# Designing a minibinder against a Clostridium CGGC domain protein

Target, a CGGC domain-containing protein from Clostridium sp.: MKNIGIMVCNKVSYICTGSGCFNAFNNKKKAFEIYKEEEVSLGGFFHCNGCGKEHEGELVDKLKVLKKKDVEVIHMALCIDVECSNSERLEKIITDNGFLIVRGTH

Starting minibinder, 81 residues: SIVERLVALLIARGREYLEELLREEDLRTDADYERAAIKVVVHMMDIAAEYDATYEQLKSIQRRARAHIVRRVAAAKRARQ

Co-folded model of the target and the binder:
């Protein structure tokens, strides 16, 4: 069973409830259609910790926790693709820490 | 096309919600207006999620609709001055 995580934009996280991401995951809709022939669990839901280099270490710490919990794939949520001007840097941090990336959620 | 229809729908619904926020909330600082813009973007994401568009279509739709809303928020902020 594949264990995945969802990362959302920090700015959006103060307003967003995650409901759209969970609905898409639960129904294997949108970006989660790639799991239609597999069993998948959601092992984490977290934000990027914000803009600025001081937050990158905090993000890496969270990624290390997720690795220990056998999370294999991180979905970078739609809100990151829409709101974040730093998404490529965030993607690099995640892949450098040993995760596969999927761009998208709902 | 579904893409053009959804862009138009999101802009219309986003404008309505933005006008509601401007009437009901006391927006004063730049941060207040940025937060309002994010509220509208989240609202538009929730609306579009109910439609059978692909992720790539939704990404394009949301970016386009957001661009319109951001411009309207900037205009509203300038009018405050």
């Amino acid at each position: 069973m594949k264990n995945i995580g969802i990362m959302v934009c920090n700015k959006v996280s103060y307003i967003c409830t995650g409901s759209g991401c969970f609905n898409a995951f639960n129904n294997k809709k949108k970006a989660f259609e790639i799991y239609k022939e597999e069993e998948v669990s959601l092992g984490g839901f977290f934000h990027c910790n914000g803009c600025g280099k001081e937050h990158e270490g905090e993000l890496v710490d969270k990624l290390k926790v997720l690795k220990k919990k056998d999370v294999e794939v991180i979905h970078m949520a739609l809100c990151i693709d829409v709101e974040c001007s730093n998404s490529e840097r965030l993607e690099k941090i995640i892949t450098d820490n040993g995760f596969l990336i999927v761009r998208g959620t709902h | 096309s579904i893409v053009e229809r959804l862009v138009a729908l999101l802009i219309a619904r986003g404008r309505e919600y933005l006008e509601e926020l401007l009437r009901e909330e006391d927006l004063r600082t730049d941060a207040d207006y940025e937060r309002a813009a994010i509220k509208v973007v989240v609202h538009m994401m929730d609306i579009a999620a109910e439609y059978d568009a692909t992720y790539e279509q939704l990404k394009s739709i949301q970016r386009r609709a957001r661009a319109h809303i951001v411009r309207r928020v900037a205009a509203a902020k300038r009018a405050r001055q």

The binder meets the target with its second and third helices and the loop between them. On helix 2, R35, I38, K39 and V42 gather around target I15, with I38 also reaching target K11 and V12. E34 forms a salt bridge with target K11, and M45 rests against target C79 and V82. The loop hydrogen-bonds to target K30 through the backbone. On helix 3, Y55 lies against target L78, R103 and G104, while K59, Q62, R63 and R66 line the target's D81, V82 and E83.

All structures and binding effects here come from computation, and none has been measured. Each round makes substitutions in the parent sequence, the best design up to that point, and is compared with it.

## Helix 2 and its surroundings

Round 1. What happens with M45L and A53Q together?

Prediction: The variant ranks higher and becomes the parent sequence. Position 45 on helix 2 trades contact with target V82 for L78 while keeping C79. In the loop, Q53 loses alanine's faint contact with target K30. Elsewhere, V41 now meets target E83 and A49 meets target H106. Branched leucine may fit this nonpolar patch more snugly than flexible methionine, though neither substitution is tested alone.

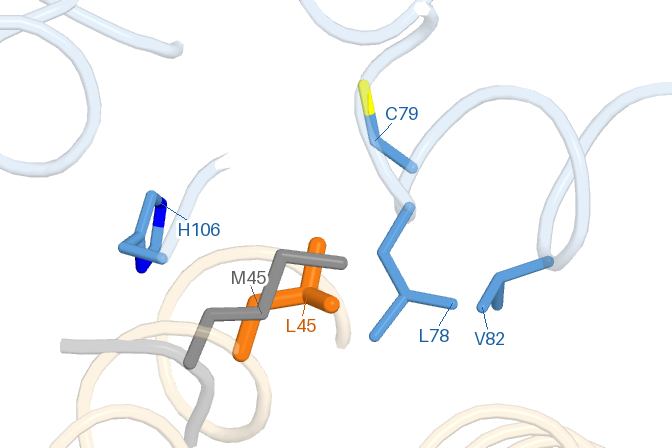
M45L beside target L78, C79, V82 and H106, with the old side chain in gray, the new one in orange and target residues in blue. Each close-up shows one of several predicted models, with close polar atoms joined by dashes; the text follows the consensus of the predictions, so the two can differ.

Round 2. How does the binder respond to K39L, L45F, Y51F and R66H?

Prediction: It ranks far lower. L39 still meets target I15, F45 adds target V82 to its neighbors, and F51 keeps the backbone hydrogen bond to target K30. H66, however, offers target E83 only a hydrogen bond in place of a salt bridge. Despite new contacts from Q53 and Y55, R35 leaves target I15 and V41 leaves E83. The lost charge pair or phenylalanine's bulk could be responsible.

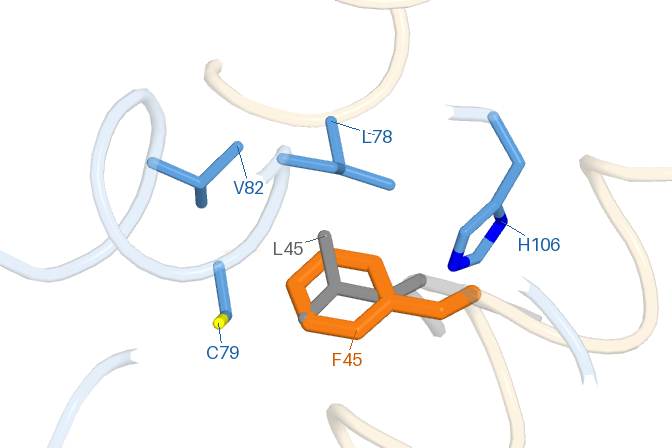
L45F with target L78, C79, V82 and H106.

Round 3. What does Y33F do?

Prediction: The rank is about the same, and the parent sequence stays. Neither ring at this helix 2 position makes steady contact with the target, so removing the hydroxyl probably takes nothing from the interface.

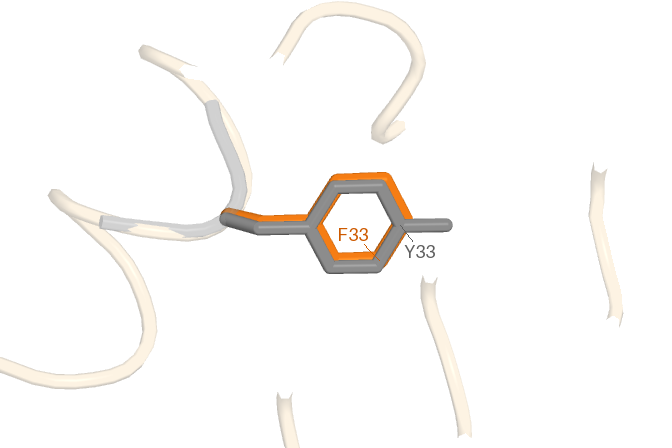
Y33F, with no target residue near enough to be drawn.

Round 4. What follows from I38K and D52M?

Prediction: The pair is predicted to weaken binding greatly, and the binder cannot be placed reliably. In the parent sequence, I38 nestles among target K11, V12, I15 and E83, whereas loop residue D52 only grazes target K30. Lysine would put a charge against nonpolar side chains and near another lysine, making I38K the likelier cause.

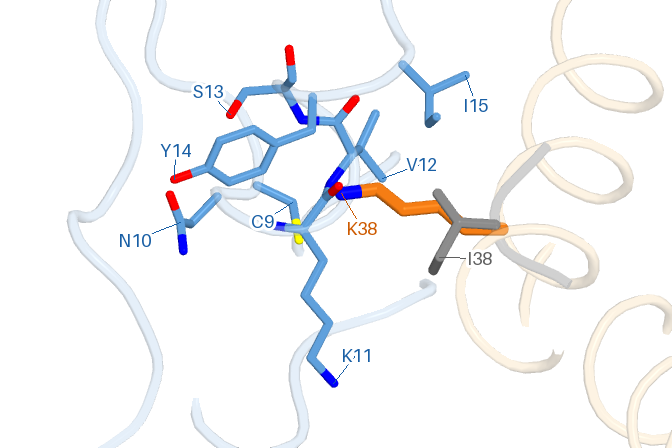
I38K laid onto the earlier design's pose, with target residues including K11, V12 and I15.

Round 5. How does A48D fare?

Prediction: The rank is essentially unchanged, so it is not kept. A48 on helix 2 has no steady partner, and aspartate only brushes target K30 and L78. It seems too peripheral to pair usefully with the lysine.

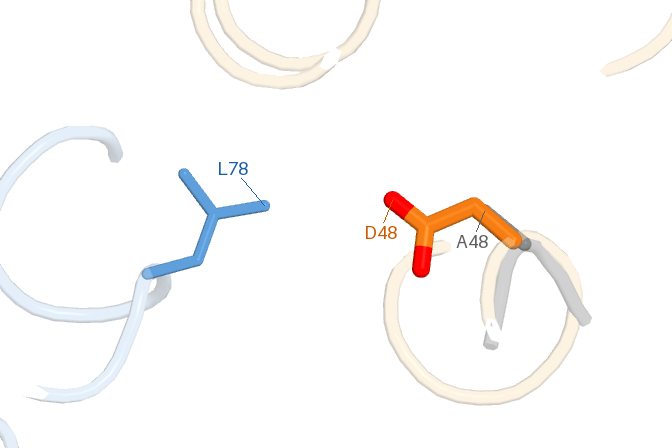
A48D near target L78.

Round 6. What is the effect of L45N?

Prediction: This substitution is predicted to weaken binding sharply. Leucine covers target L78 and C79, while asparagine hardly reaches L78. V41 also loses target E83, and Q62 shifts from target V82 to L78. Asparagine is close to leucine in size but polar, which suggests that this patch needs a hydrophobic partner.

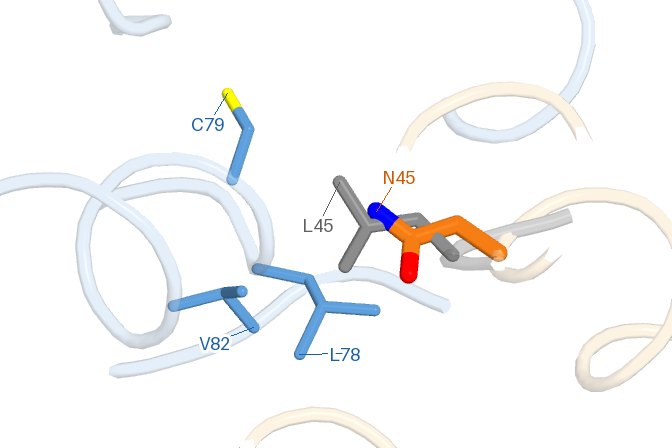
L45N with target L78, C79 and V82.

## Across the two-helix face

Round 7. What comes of combining R35A, I38V, Y55V and R66P?

Prediction: The design ranks far lower, with no trustworthy bound arrangement. The substitutions shorten side chains that meet target I15 (R35 and I38), remove the ring lying on target L78, R103 and G104, and take away the salt bridge partner of target E83. Proline can also disrupt helix 3. Any of these could contribute.

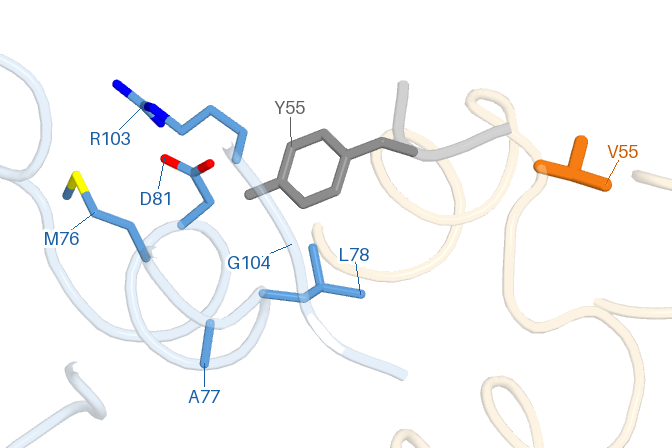
Y55V laid onto the earlier design's pose, with target residues including L78, D81, R103 and G104.

Round 8. What does Y55E do on its own?

Prediction: A large weakening of binding is predicted, and the binder's placement becomes uncertain. Y55 on helix 3 covers target L78, R103 and G104 and hydrogen-bonds to target D81. Glutamate might seem a partner for R103, but it lacks the broad ring and would bring negative charge near D81, both plausible reasons for the drop.

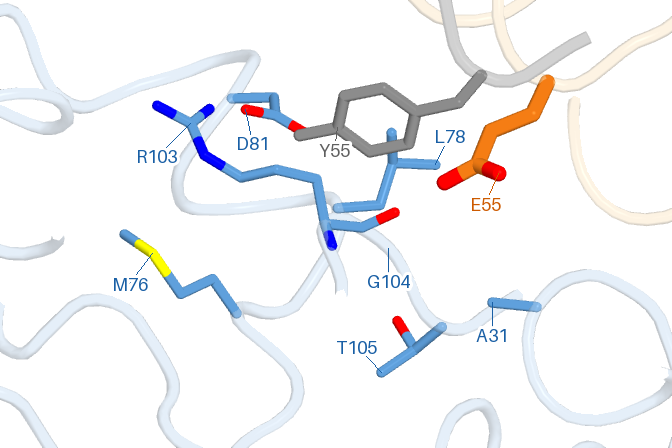
Y55E with target residues including L78, D81, R103 and G104.

Round 9. How do I38F, A49L, K59E and Q62E act together?

Prediction: They rank far lower, and no dependable pose emerges. Phenylalanine may crowd the space beside target V12 and I15, as may leucine where A49 meets target K30 and H106. On helix 3, K59 lies against target L78 and D81, and Q62 against V82. K59E would remove a like charge near target R103, but both new glutamates would approach an acidic stretch. These effects cannot be separated.

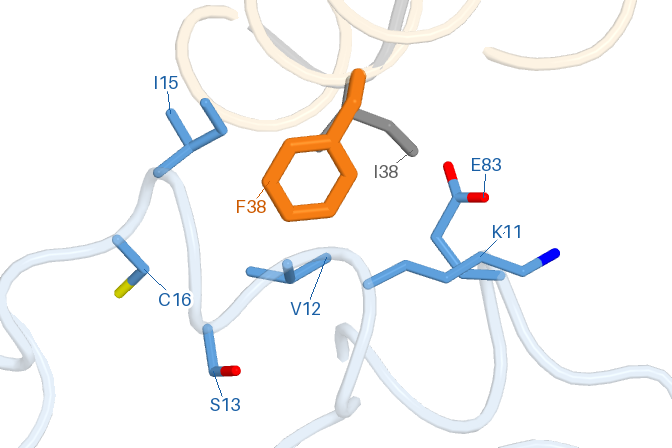
I38F laid onto the earlier design's pose, with target residues including K11, V12, I15 and E83.

Round 10. What about R35M with L45E?

Prediction: This variant ranks far below the parent sequence. M35 keeps arginine's contact with target I15. E45 retains target L78 but loses C79, while I38 slips off target I15 and V41 off E83. Given the result for L45N, a charge on this nonpolar patch is the likelier problem.

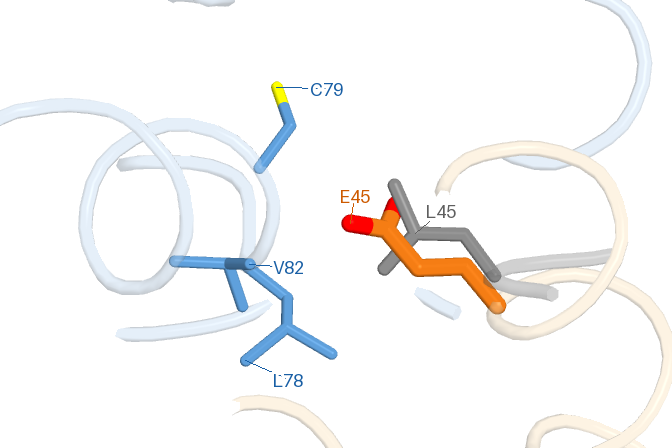
L45E with target L78, C79 and V82.

Round 11. Where do I38R, K39D, D52T and K59E leave the design?

Prediction: It ranks far lower, and its position on the target is unresolved. R38 and D39 would set charged groups where I38 and the long stem of K39 meet target I15. T52 replaces a marginal neighbor of target K30, and E59 would face target D81. Disturbing the I15 patch is a plausible cause, although position 38 is again not changed alone.

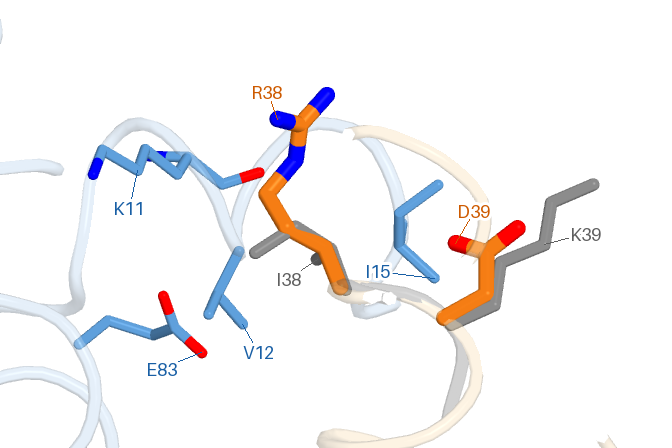
I38R and K39D laid onto the earlier design's pose, with target K11, V12, I15 and E83.

## Helix 3 and nearby positions

Round 12. What does Q62M change?

Prediction: It is predicted to strengthen binding and is carried into the parent sequence. Both glutamine and methionine rest on target V82 from helix 3. V42 gains contact with target V12, while R35 loses target I15. Since the partner at position 62 is unchanged, the benefit probably comes from covering valine with a nonpolar side chain instead of an amide.

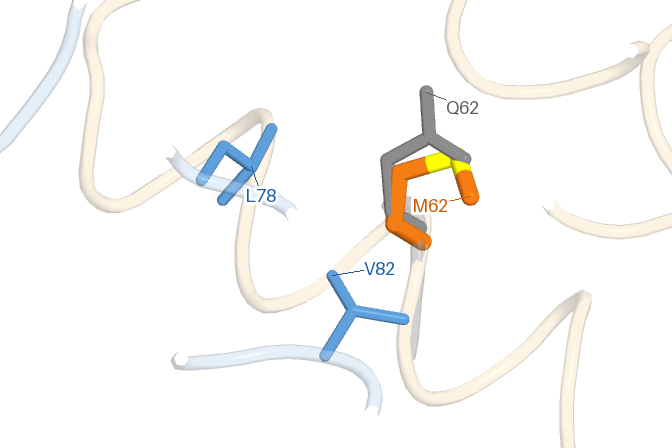
Q62M with target L78 and V82.

Round 13. How does Y55V fare by itself?

Prediction: The variant ranks much lower. Valine meets target K30 and A31 instead of L78, R103 and G104, and the hydrogen bond to target D81 disappears. I38, V42 and K59 also lose contacts. Hydrophobicity alone appears insufficient here, and this substitution could explain much of the drop in round 7.

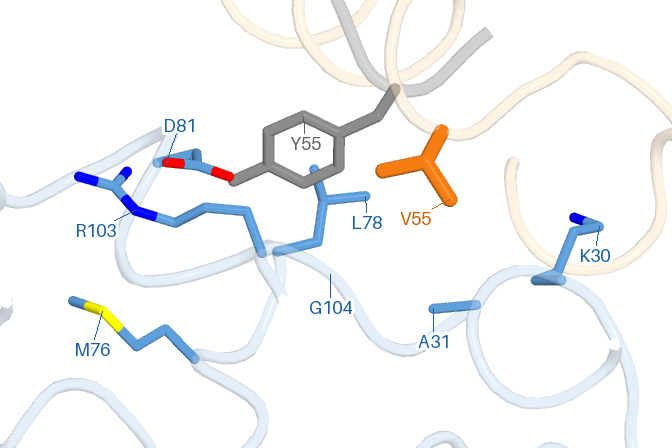
Y55V with target residues including K30, A31, L78, D81 and R103.

Round 14. What results from H43F and L58K?

Prediction: The rank holds about level, and neither is kept. Position 43 on helix 2 has no steady target contact with either ring. On helix 3, L58 skims target K30 and L78, whereas K58 puts a like charge near K30. D52 gains a salt bridge with target K30, and K59 comes near target R103. Attraction and repulsion may roughly cancel.

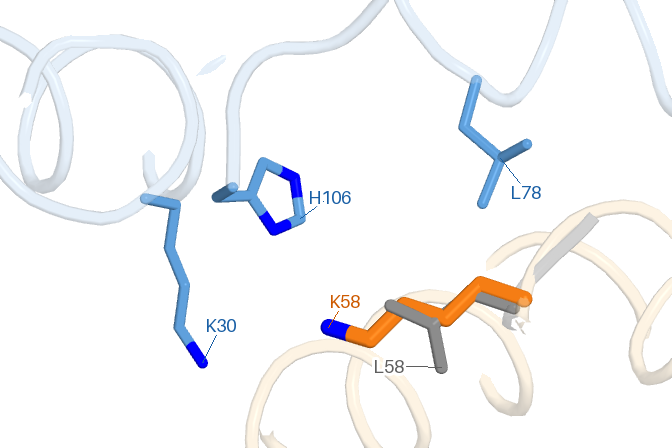
L58K with target K30, L78 and H106.

Round 15. What is the effect of D46E?

Prediction: Binding is predicted to stay much the same, so D46 remains. This helix 2 aspartate only grazes target H106, and the longer glutamate finds no steady partner. With the charge preserved and so little contact at stake, there seems little to gain or lose.

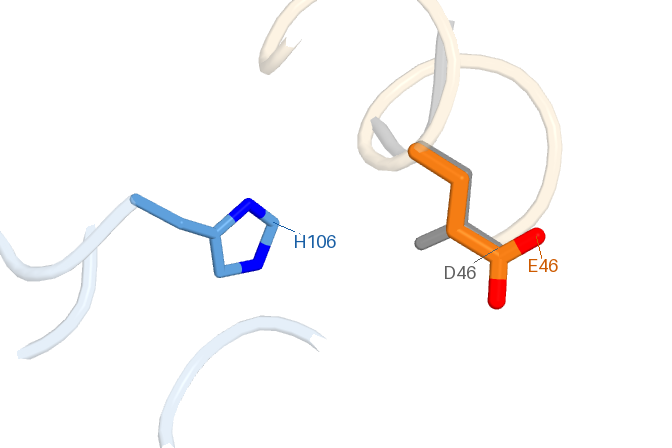
D46E near target H106.

Round 16. How do K39V, Y55A, L58N and R63F combine?

Prediction: Together they are predicted to weaken binding greatly. V39 keeps target I15, and N58 gains a hydrogen bond to the backbone of target H106. But A55, like V55, abandons tyrosine's site for target K30 and A31, and F63 loses arginine's hydrogen bond to the backbone of target D81. I38 and V41 also leave target E83. The new contacts apparently cannot offset these losses.

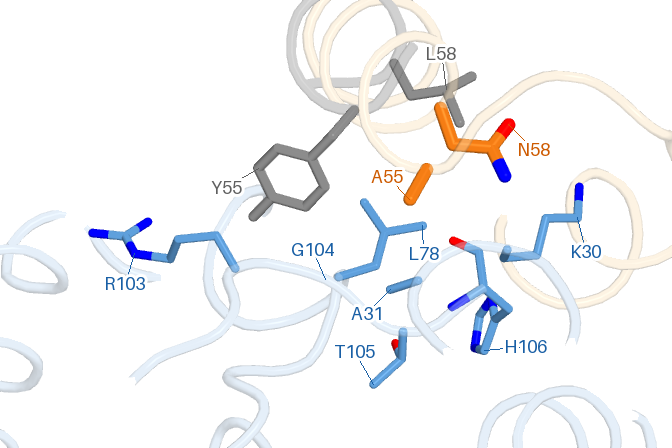
Y55A and L58N with target residues including K30, A31, L78, R103 and H106.

Round 17. What happens with A37V and Y55H?

Prediction: The pair ranks lower. Neither alanine nor valine at position 37 on helix 2 holds a target contact. H55 preserves tyrosine's contacts, including the hydrogen bond to target D81, though V42 loses target V12 and K59 loses target L78. The drop is milder than with other replacements of Y55, suggesting that a smaller polar ring partly fills the role. Valine's weaker helix preference could also contribute.

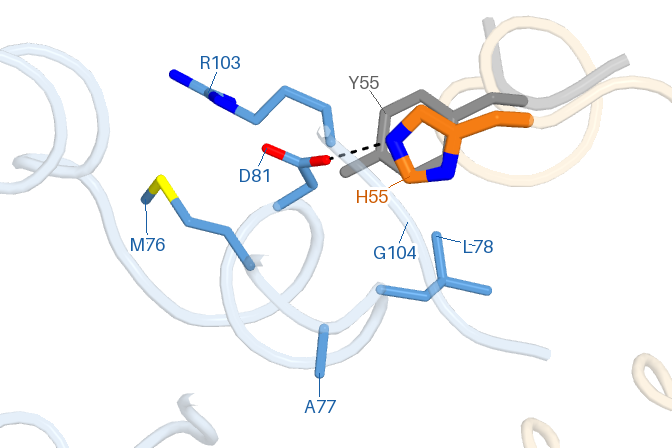
Y55H with target residues including L78, D81, R103 and G104.

## The edges of the interface

Round 18. What does L58K do alone?

Prediction: It ranks about even with the parent sequence and is not adopted. Lysine again replaces leucine's light contacts with a like charge near target K30, and D52 again forms a salt bridge with K30. K59 loses target L78. As in round 14, the effects appear to balance.

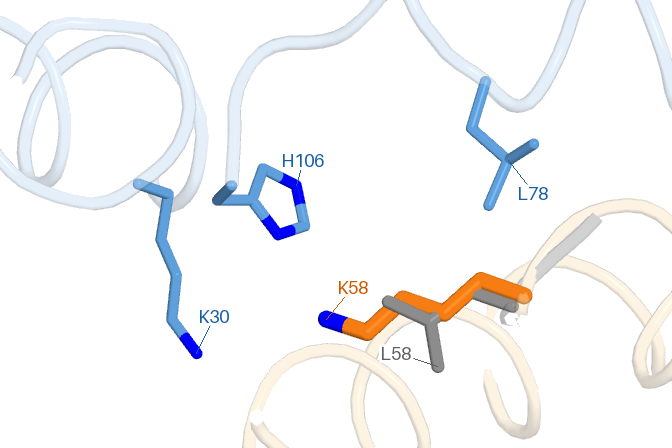
L58K beside target K30, L78 and H106.

Round 19. What comes of A37K, A48L, E50R and L58K?

Prediction: This combination ranks higher, and all four substitutions are carried forward. K37 reaches from helix 2 to form a salt bridge with target E83, where alanine made no steady contact. L48 has no steady partner, R50 newly brushes target K30, and K58 again sits near that lysine. R35 regains target I15, but V42 loses target V12, R66 loses target V82, and E34 lies near the like-charged target E83. Since L58K alone changes little, the K37 salt bridge is a plausible source of the gain, though it is not isolated.

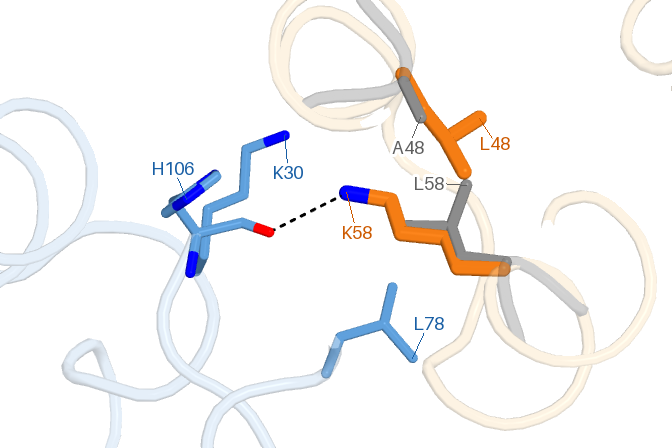
L58K and A48L with target K30, L78 and H106.

## The whole interface

The best design is the one from round 19: SIVERLVALLIARGREYLEELLREEDLRTDADYERAKIKVVVHMLDILARYDQTYEQKKSIMRRARAHIVRRVAAAKRARQ

It carries A37K, M45L, A48L, E50R, A53Q, L58K and Q62M. It ranks far higher than the starting design, and its interface is predicted with confidence.

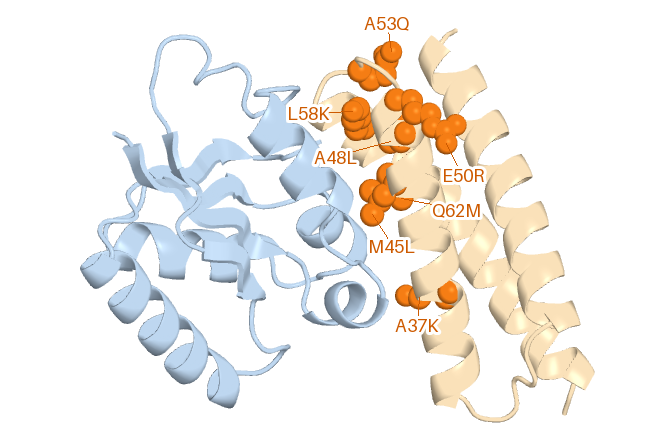
The final complex, with the target in pale blue, the binder in pale orange and side chains that differ from the start as orange spheres.

## What this target wants from a binder

The predictions favor a nonpolar center built on binder positions 45, 55 and 62. Position 45 suits leucine against target L78 and C79, and position 62 suits methionine over glutamine against target V82. Position 55 favors tyrosine, whose ring covers target L78, R103 and G104 while it hydrogen-bonds to D81. Isoleucine at 38, against target V12 and I15, also looks important, although every replacement comes with other substitutions.

Around this center, the best-ranked design places K37 and R66 by target E83, K59 and R63 by target D81, and D52 and the loop backbone by target K30. Conservative changes at 33 and 46, and A48D, make little predicted difference.

The predictions argue most directly against polar residues at 45 and small or acidic ones at 55. With less certainty, they also disfavor charge or extra bulk at 38, acidic side chains facing target D81, and giving up the salt bridge between R66 and target E83.